# Antibody changes against a bacterial response regulator

The target is a bacterial two-component system response regulator.

Target sequence: MLARILIVEDHPDSREILRIQIERLGYGVIEARSGEEAIEKALAQNPDLIIMDLRLPGINGIEATVVLKQSSNTSHIPVIAHSASREENCKAEALKAGMVEFLPKPTPPKVFAEVLQRHLGMSTEGQYRRAGGN

Starting antibody Fv, with each chain numbered sequentially: VH: EVQLVESGGGLVKPGGSLRLSCAASGFDLGREHLHWVRQAPGKGLEWVSSIYGRFRMGYYADSVKGRFTISRDNSGNSLFLQMNSLRVEDTAVYYCARSEGVEDGDFNVKPLANWGQGTLVTVSS VL: QSVLTQTPSASGTPGQRVTISCSGSRSIFEDYKLYWFQQFPGAAPQLLIYRSDNRPSGVPARFSGSKSDTSASLAISGLRSEDEAHYYCAAYLFPTMTHVFGGGTKVTVL

A model of the two together, with the target as the first chain:
């Protein structure tokens, strides 16, 4: 069973590049262009992991993560920050929101692959992930 | 130019209902965060409610939770506050306020940069 | 939810420096940035300081903000009669996504 990753990025070109990267690693991709859309699609499609840009129009990626972690339907989904931000308190806020990893833009493909593999086994409802090969 | 104009204030008896409106102009719809802040006569400012970006879920002060509902129209040009089960302590000037989306490098910043003139709500028997 | 506490009043003569304090729990000040608002009688509040120490365009340089682990301060240097107003601190509270105001400080110019 193919793990599905929700990628959240508002810039079309950047979103396409990220989609191609994730597909080449052997994952299915769900796309969102805003924090609000990410919440909607996480509820509707139940992705196995979310890659969340922190800078988004409207609610930001950190705030979107807080909302996701407050809902029993989506709180189990690991969220990885993907950000050009270099501020130290940005990382602290991301961790406080419940994000499990902080990846800078750009992140080398090898590092990206390693981080995704690490976190796809972290679900507390782990039947799916254990069947998928932890 | 950003403009916010509140309306719908007035005199109402305890237990009654009132709906406030805020007409907004001069900014990109879907990027802004909108807020209600109130001030009782001779008292300080009290945050009431917020709605963020295109997200339709409202956030509320404990003093109004379950009685007040924040909403915006489909276009995002108008903000509303439905106030039910009104109490004497809800008597205040109600301001509509706006903050923009996230500034670079600091995601916990929501400055209330633009304010309307306020509309008076009086709850009295 | 944590409460911001302000000194209720402050005063000075023209040209003096006046400092207004805003205090609260460590959780408010460790993770959050503070705002300051100026309000003249009969008018809506106006943003004076954001991110604890940043001035919006058009706010005079004599207004400055600072923050520690448990408190924030607004300083008015070169006090002028037009600075007589109420001043409020406020915060955006994360992760609840709510806001809080301090009780306000009345500044009187003697």
């Amino acid at each position: 069973m193919l793990a599905r990753i929700l990628i959240v990025e508002d810039h079309p070109d950047s979103r396409e590049i990220l989609r191609i990267q994730i597909e080449r690693l052997g994952y299915g991709v769900i796309e969102a262009r805003s924090g609000e859309e990410a919440i909607e699609k996480a509820l509707a499609q139940n992705p196995d992991l979310i890659i969340m840009d922190l800078r988004l129009p409207g609610i930001n990626g950190i705030e979107a993560t807080v909302v996701l972690k407050q809902s029993s339907n989506t709180s189990h989904i690991p969220v990885i920050a993907h950000s050009a931000s270099r501020e130290e308190n940005c990382k602290a806020e991301a961790l406080k929101a419940g994000m499990v990893e902080f990846l800078p833009k750009p992140t080398p493909p090898k590092v990206f692959a390693e981080v995704l593999q690490r976190h796809l086994g972290m679900s507390t409802e782990g039947q799916y992930r254990r069947a998928g090969g932890n | 130019e950003v403009q916010l104009v509140e309306s719908g204030g007035g005199l109402v008896k305890p237990g009654g209902s009132l709906r406030l409106s805020c007409a907004a102009s001069g900014f990109d719809l879907g990027r802004e965060h909108l807020h209600w802040v109130r001030q009782a006569p001779g008292k300080g400012l009290e945050w009431v409610s917020s709605i963020y970006g295109r997200f339709r879920m409202g956030y509320y002060a404990d003093s109004v939770k379950g009685r007040f509902t924040i909403s915006r129209d489909n276009s995002g040009n108008s903000l509303f506050l439905q106030m039910n089960s009104l109490r004497v302590e809800d008597t205040a000037v109600y301001y509509c306020a706006r903050s923009e989306g996230v500034e670079d490098g600091d995601f916990n910043v929501k400055p209330l940069a633009n304010w309307g003139q306020g509309t008076l709500v009086t709850v009295s028997s | 939810q944590s409460v911001l506490t302000q000194t209720p009043s402050a005063s000075g003569t023209p040209g003096q420096r006046v400092t207004i304090s805003c205090s609260g729990s460590r959780s408010i000040f460790e993770d959050y940035k503070l705002y300051w608002f100026q309000q003249f009688p009969g008018a809506a509040p106006q943003l004076l300081i954001y991110r604890s120490d940043n001035r919006p365009s058009g706010v005079p340089a004599r207004f400055s903000g600072s923050k520690s682990d448990t408190s924030a301060s607004l300083a008015i240097s070169g006090l002028r009669s037009e600075d007589e107003a109420h001043y409020y601190c406020a915060a955006y509270l994360f992760p609840t996504m709510t806001h809080v105001f301090g009780g306000g400080t009345k500044v009187t110019v003697l």

Every structure here is computed, and each verdict on binding rests on how a predicted interface is rated, with nothing measured.

## Heavy D104->N

What happens when heavy D104, which grazes target R55 from CDR-H3, trades its acid for an amide? The design is a poorer predicted binder than the start, our incumbent. It has no reliable pose, so lost attraction to the arginine is only a possible explanation.

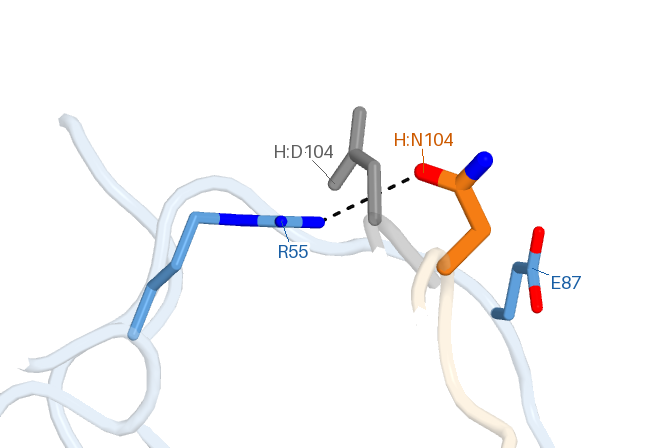
Heavy D104->N with target R55 and E87, showing the old side chain in gray, the new one in orange and target residues in blue. Here and below, any dashes link polar atoms that lie close in one sampled model; only those that persist from model to model count as bonds in the text.

## Heavy H33->Q

Heavy H33, in CDR-H1, rests against G58 in a target loop. Can glutamine stand in for it? The predicted effect is negative, and the complex cannot be placed with confidence. Glutamine can still hydrogen bond, but a flexible chain may fit this loop less well than a compact ring.

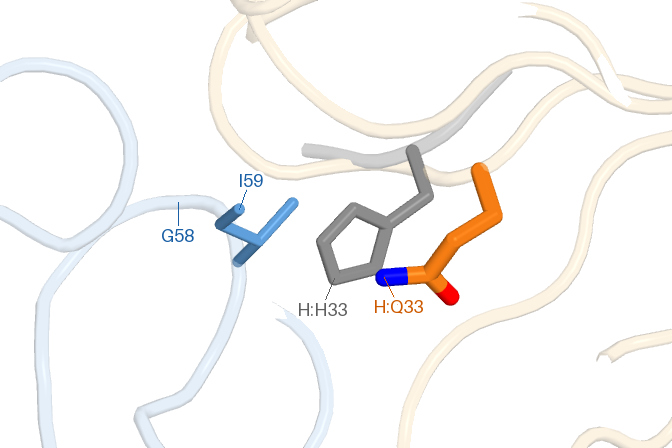
Heavy H33->Q beside target G58 and I59.

## Heavy D104->S

How does a small serine fare in place of heavy D104, at the fringe of target R55? Predicted binding falls, with no dependable pose to inspect. Like asparagine, serine removes the charge, though either could instead be altering how CDR-H3 bends.

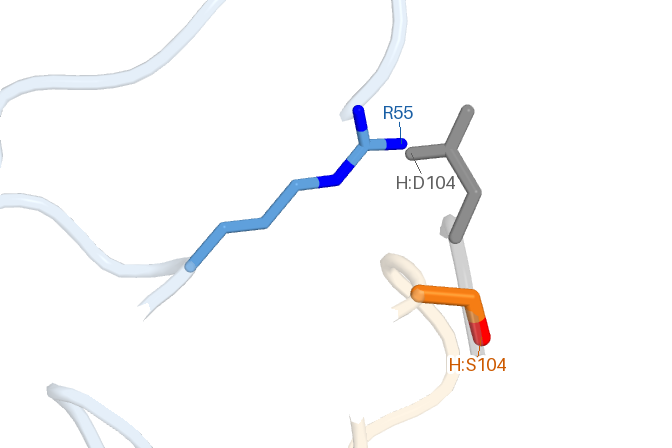
Heavy D104->S near target R55.

## Heavy H33->Y

Does tyrosine suit the spot where heavy H33 meets target G58? This design is a far poorer predicted binder. Its pose is uncertain, but the larger ring may be hard to accommodate so close to the target's backbone.

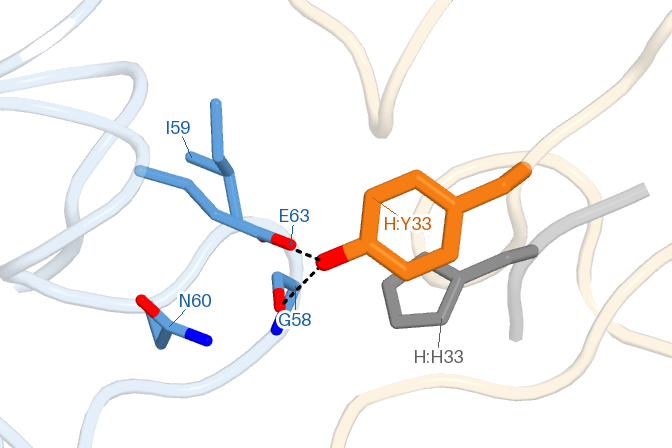
Heavy H33->Y with target G58, I59, N60 and E63.

## Heavy R54->K

Heavy R54, in CDR-H2, lies against the target's helical E36 and shares a backbone hydrogen bond with it. What does lysine do here? The predicted effect is about neutral. Both interactions survive, suggesting that either long, positive side chain serves. The incumbent keeps its arginine.

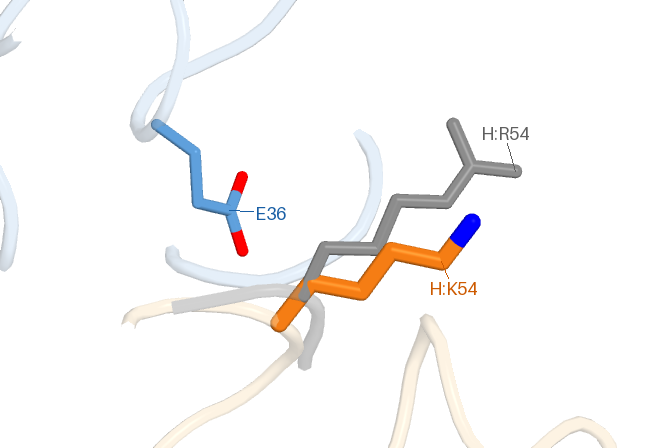
Heavy R54->K next to target E36.

## Light F94->E

Light F94, in CDR-L3, sits against target I62, V66 and A97. How does glutamate do in its place? The result is a poorer predicted binder, without a trustworthy pose. A charged group probably makes a weak substitute for an aromatic ring on this nonpolar patch.

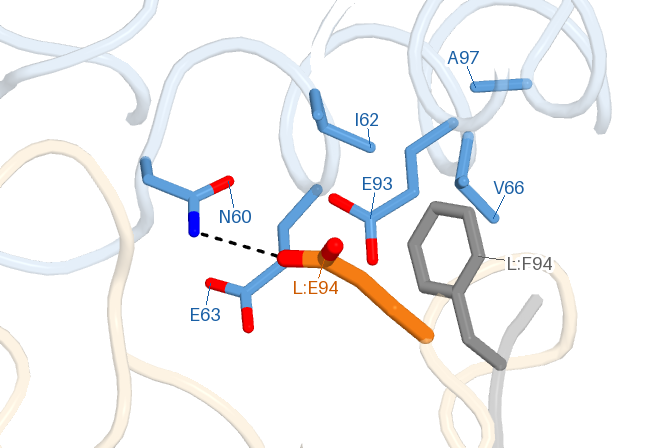
Light F94->E among target N60, I62, E63, V66, E93 and A97.

## Heavy F107->Y

What comes of adding a hydroxyl to heavy F107, the CDR-H3 residue nestled among target L54, N60, I62 and C90? The predicted effect is negative. No clear pose emerges, but this largely nonpolar pocket may lack room or a partner for the hydroxyl.

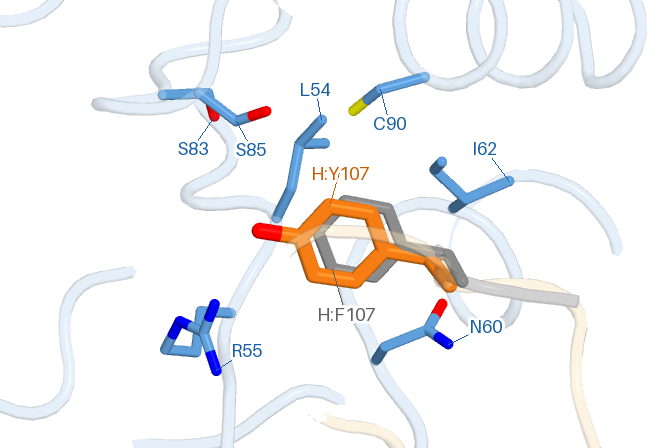
Heavy F107->Y with target L54, R55, N60, I62, S83, S85 and C90.

## Heavy G30->A

Heavy G30, in CDR-H1, only skims target G58. Does a methyl group matter here? It does: the design is a poorer predicted binder and its placement is unsure. So faint a contact explains little, though the loop may need a backbone shape that glycine adopts more easily.

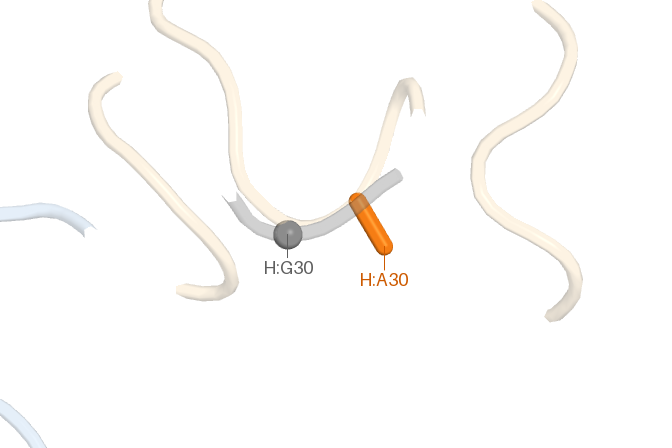
Heavy G30->A laid onto the earlier design's pose, with no target residue near enough to draw.

## Heavy R56->N

Heavy R56, in CDR-H2, has no lasting contact with the target. What follows when it becomes asparagine? The design is a better predicted binder and becomes the incumbent.

N56 makes no steady contact either. Elsewhere, heavy Y59 now leans on target Q70, and heavy E103 gains a backbone hydrogen bond with target R55. The benefit seems indirect, perhaps from a shift in how the loops sit.

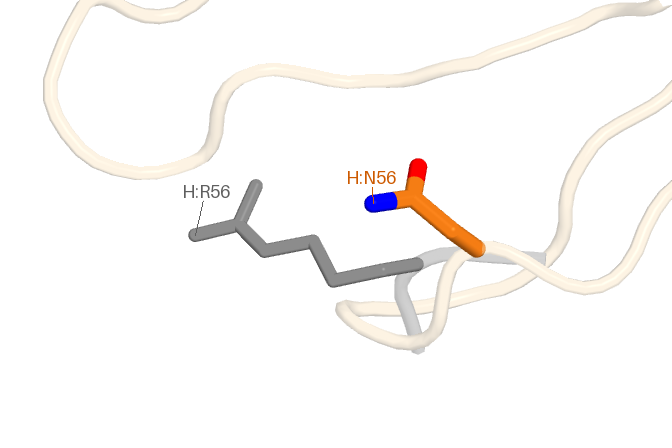
Heavy R56->N, with no target residue near enough to draw.

## Heavy G101->Y

What does a tyrosine do at heavy G101, a CDR-H3 position with no regular target contact? Predicted binding is essentially unchanged. The ring just brushes target R55 and N60, apparently too lightly to matter, and the change is not kept.

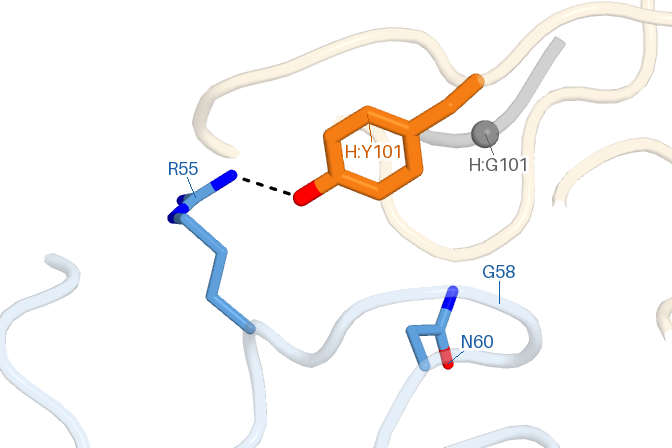
Heavy G101->Y near target R55, G58 and N60.

## Heavy F107->Q

Can glutamine take over from heavy F107 against target L54, N60, I62 and C90? Against the incumbent, the predicted effect is negative.

Q107 lies along L54 and R55 and has a backbone hydrogen bond with N60, but no longer packs against I62 or C90. Heavy Y59 also loses target Q70. A polar amide probably fills this pocket less well than a hydrophobic group.

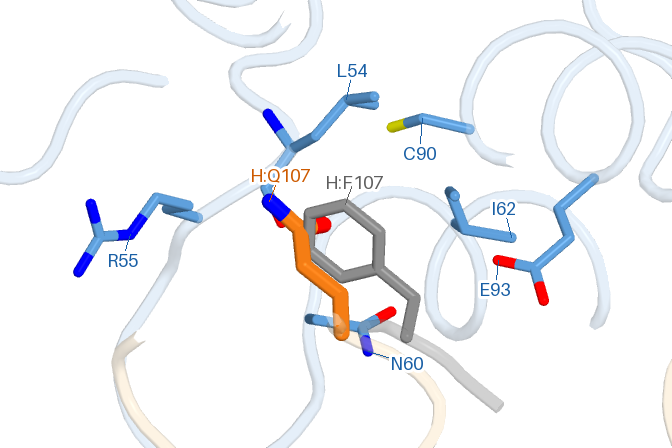
Heavy F107->Q among target L54, R55, N60, I62, C90 and E93.

## Heavy G53->D

Heavy G53, in CDR-H2, makes glancing contact with target E36 and I59. How does aspartate fare there? It gives a much poorer predicted binder with no convincing pose. Adding bulk where there was no side chain, and negative charge near E36, could both contribute.

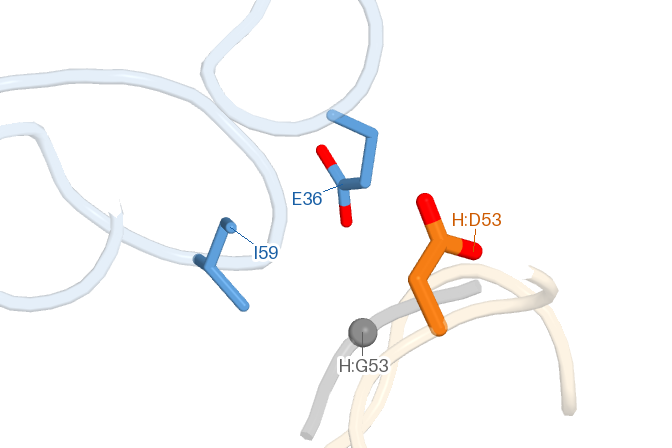
Heavy G53->D laid onto the earlier design's pose, with target E36 and I59.

## Heavy H33->L

In the incumbent, heavy H33 lightly touches target G58, I59 and E63. What if it becomes leucine? The predicted effect is strongly negative, and the pose is unresolved. With glutamine and tyrosine also losing, the site seems to prefer histidine's combination of compact shape and polarity.

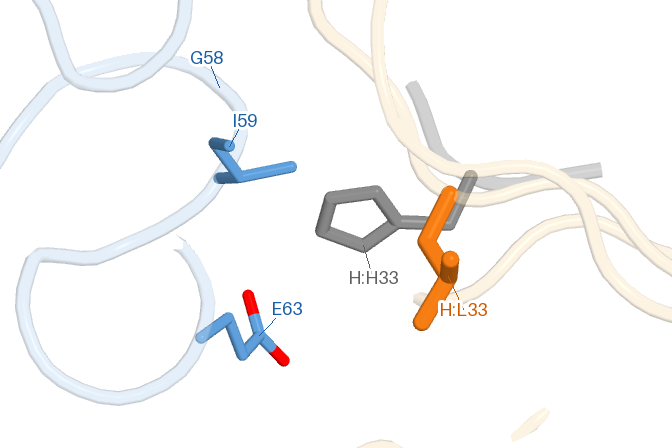
Heavy H33->L beside target G58, I59 and E63.

## Heavy F107->S

How does the pocket of target L54, N60, I62 and C90 respond when heavy F107 shrinks to serine? Predicted binding drops sharply. There is no firm pose to read, but a small polar side chain would likely leave the hydrophobic surface uncovered.

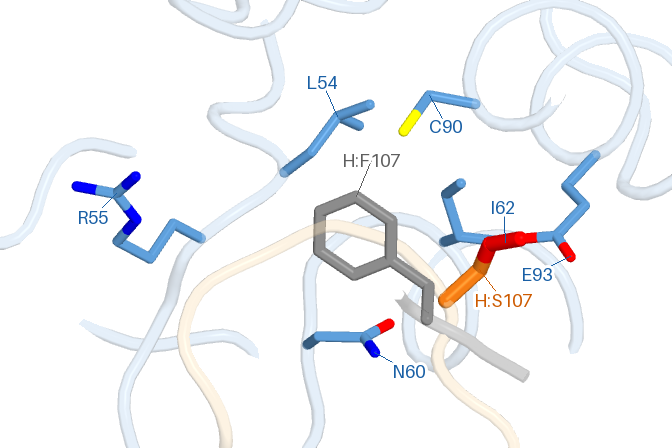
Heavy F107->S with target L54, R55, N60, I62, C90 and E93.

## Light P95->T

Light P95, in CDR-L3, now only grazes target V66, Q70 and K96. What does threonine change? The predicted effect is positive, and this design is the new incumbent, keeping heavy N56.

T95 settles against K96, and light M97 reaches target V67. Meanwhile light F94 gives up V66 and A97, and heavy E103 loses its hydrogen bond with R55. Removing proline's constraint may let the loop reseat against the target's helices, though the contacts show a trade more than a clear gain.

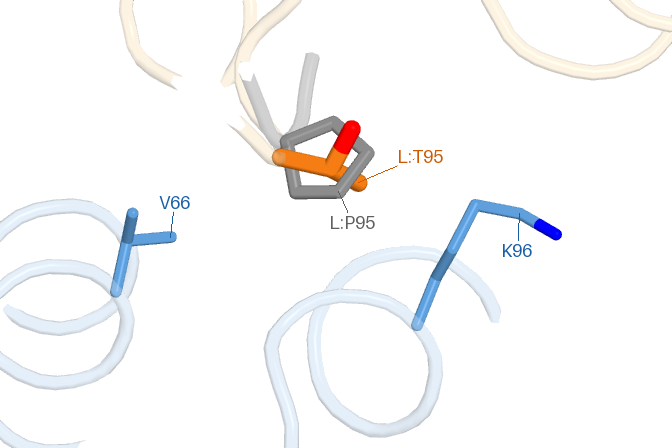
Light P95->T with target V66 and K96.

## Heavy D104->P, F107->L and V109->N, with light D31->T

In the incumbent, heavy D104 rests on target R55. Heavy F107 contacts L54, R55, N60, I62 and C90, with a backbone hydrogen bond to N60, while heavy V109 has no stable contact. Light D31, in CDR-L1, lies against target K96 and forms a salt bridge with it. What happens when all four change together? The design is a better predicted binder, and all four changes are carried forward.

L107 keeps the phenylalanine's contacts except I62, consistent with a pocket that accepts hydrophobic side chains. T31 stays against K96, with a hydrogen bond replacing the salt bridge. Neither P104 nor N109 holds a steady contact. New hydrogen bonds join heavy H33 to target E63 and heavy N108 to target N60.

Proline might help shape CDR-H3, but no change was tried alone, so none can take the credit. The result does show that heavy 104 need not be acidic in this setting.

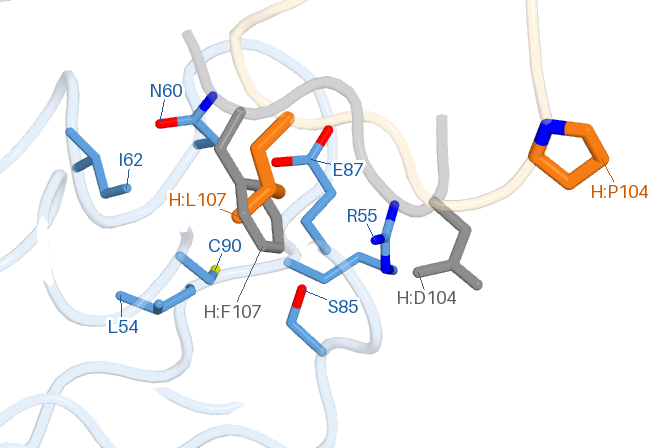
Heavy F107->L and D104->P with target L54, R55, N60, I62, S85, E87 and C90.

## Light F94->R

Light F94 now lies against target I62 and E93. How does arginine do in that position? It makes a far poorer predicted binder.

R94 keeps both contacts and adds a salt bridge with E93, which light T31 now touches too. However, heavy H33 loses its packing with I59 and its hydrogen bond with E63, and heavy L107 loses R55. The new ion pair seems to come at the expense of the heavy chain's fit. As with glutamate, a charge near I62 appears less suitable than phenylalanine.

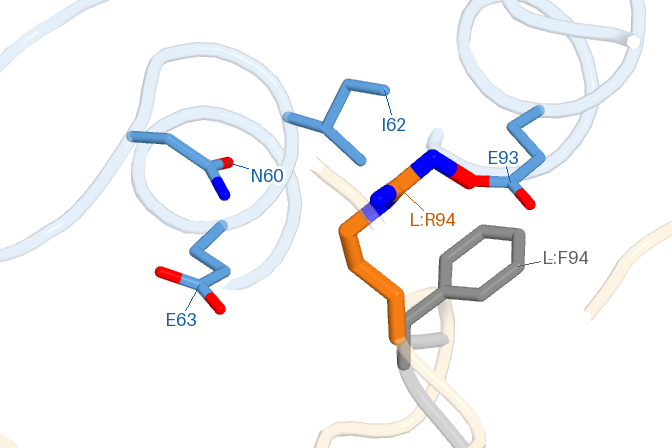
Light F94->R among target N60, I62, E63 and E93.

## The resulting design and the target's preferences

The best design carries heavy R56->N, D104->P, F107->L and V109->N, with light D31->T and P95->T. It is a far better predicted binder than the start, and its interface is modelled with confidence.

Final sequences: VH: EVQLVESGGGLVKPGGSLRLSCAASGFDLGREHLHWVRQAPGKGLEWVSSIYGRFNMGYYADSVKGRFTISRDNSGNSLFLQMNSLRVEDTAVYYCARSEGVEPGDLNNKPLANWGQGTLVTVSS VL: QSVLTQTPSASGTPGQRVTISCSGSRSIFETYKLYWFQQFPGAAPQLLIYRSDNRPSGVPARFSGSKSDTSASLAISGLRSEDEAHYYCAAYLFTTMTHVFGGGTKVTVL

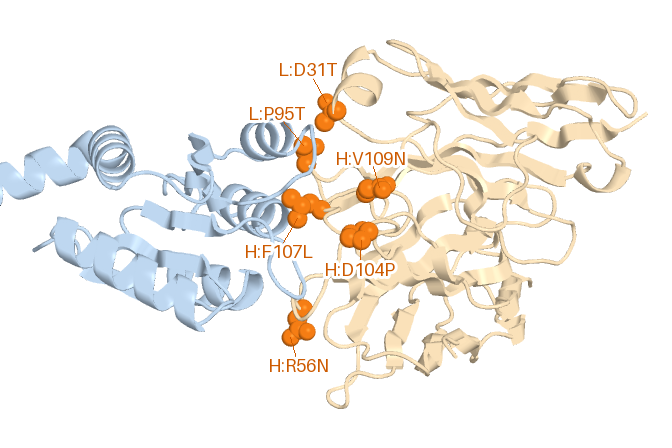
The final complex, with the target in pale blue, the binder in pale orange and side chains that differ from the start as orange spheres.

The predictions favor hydrophobic side chains at the heart of the interface: leucine or phenylalanine at heavy 107 against target L54 and C90, and phenylalanine at light 94 against I62. Heavy F55 covers target I39 and V67, and light M97 lies across E63, V66 and V67, though neither was varied.

Polar partners surround this core. Target E63 pairs with heavy H33, heavy K110 and light Y92, while E93 pairs with heavy N108 and light K33. Target K96 takes threonines at light 31 and 95, Q70 hydrogen bonds with heavy Y59, and E36 accepts arginine or lysine at heavy 54. Asparagine is favored over arginine at heavy 56, even without a contact.

The predictions argue against tyrosine or polar residues at heavy 107, either charge at light 94, and replacing heavy H33, G30 or G53. At heavy 104, asparagine and serine are disfavored, and proline has support only alongside its companion changes.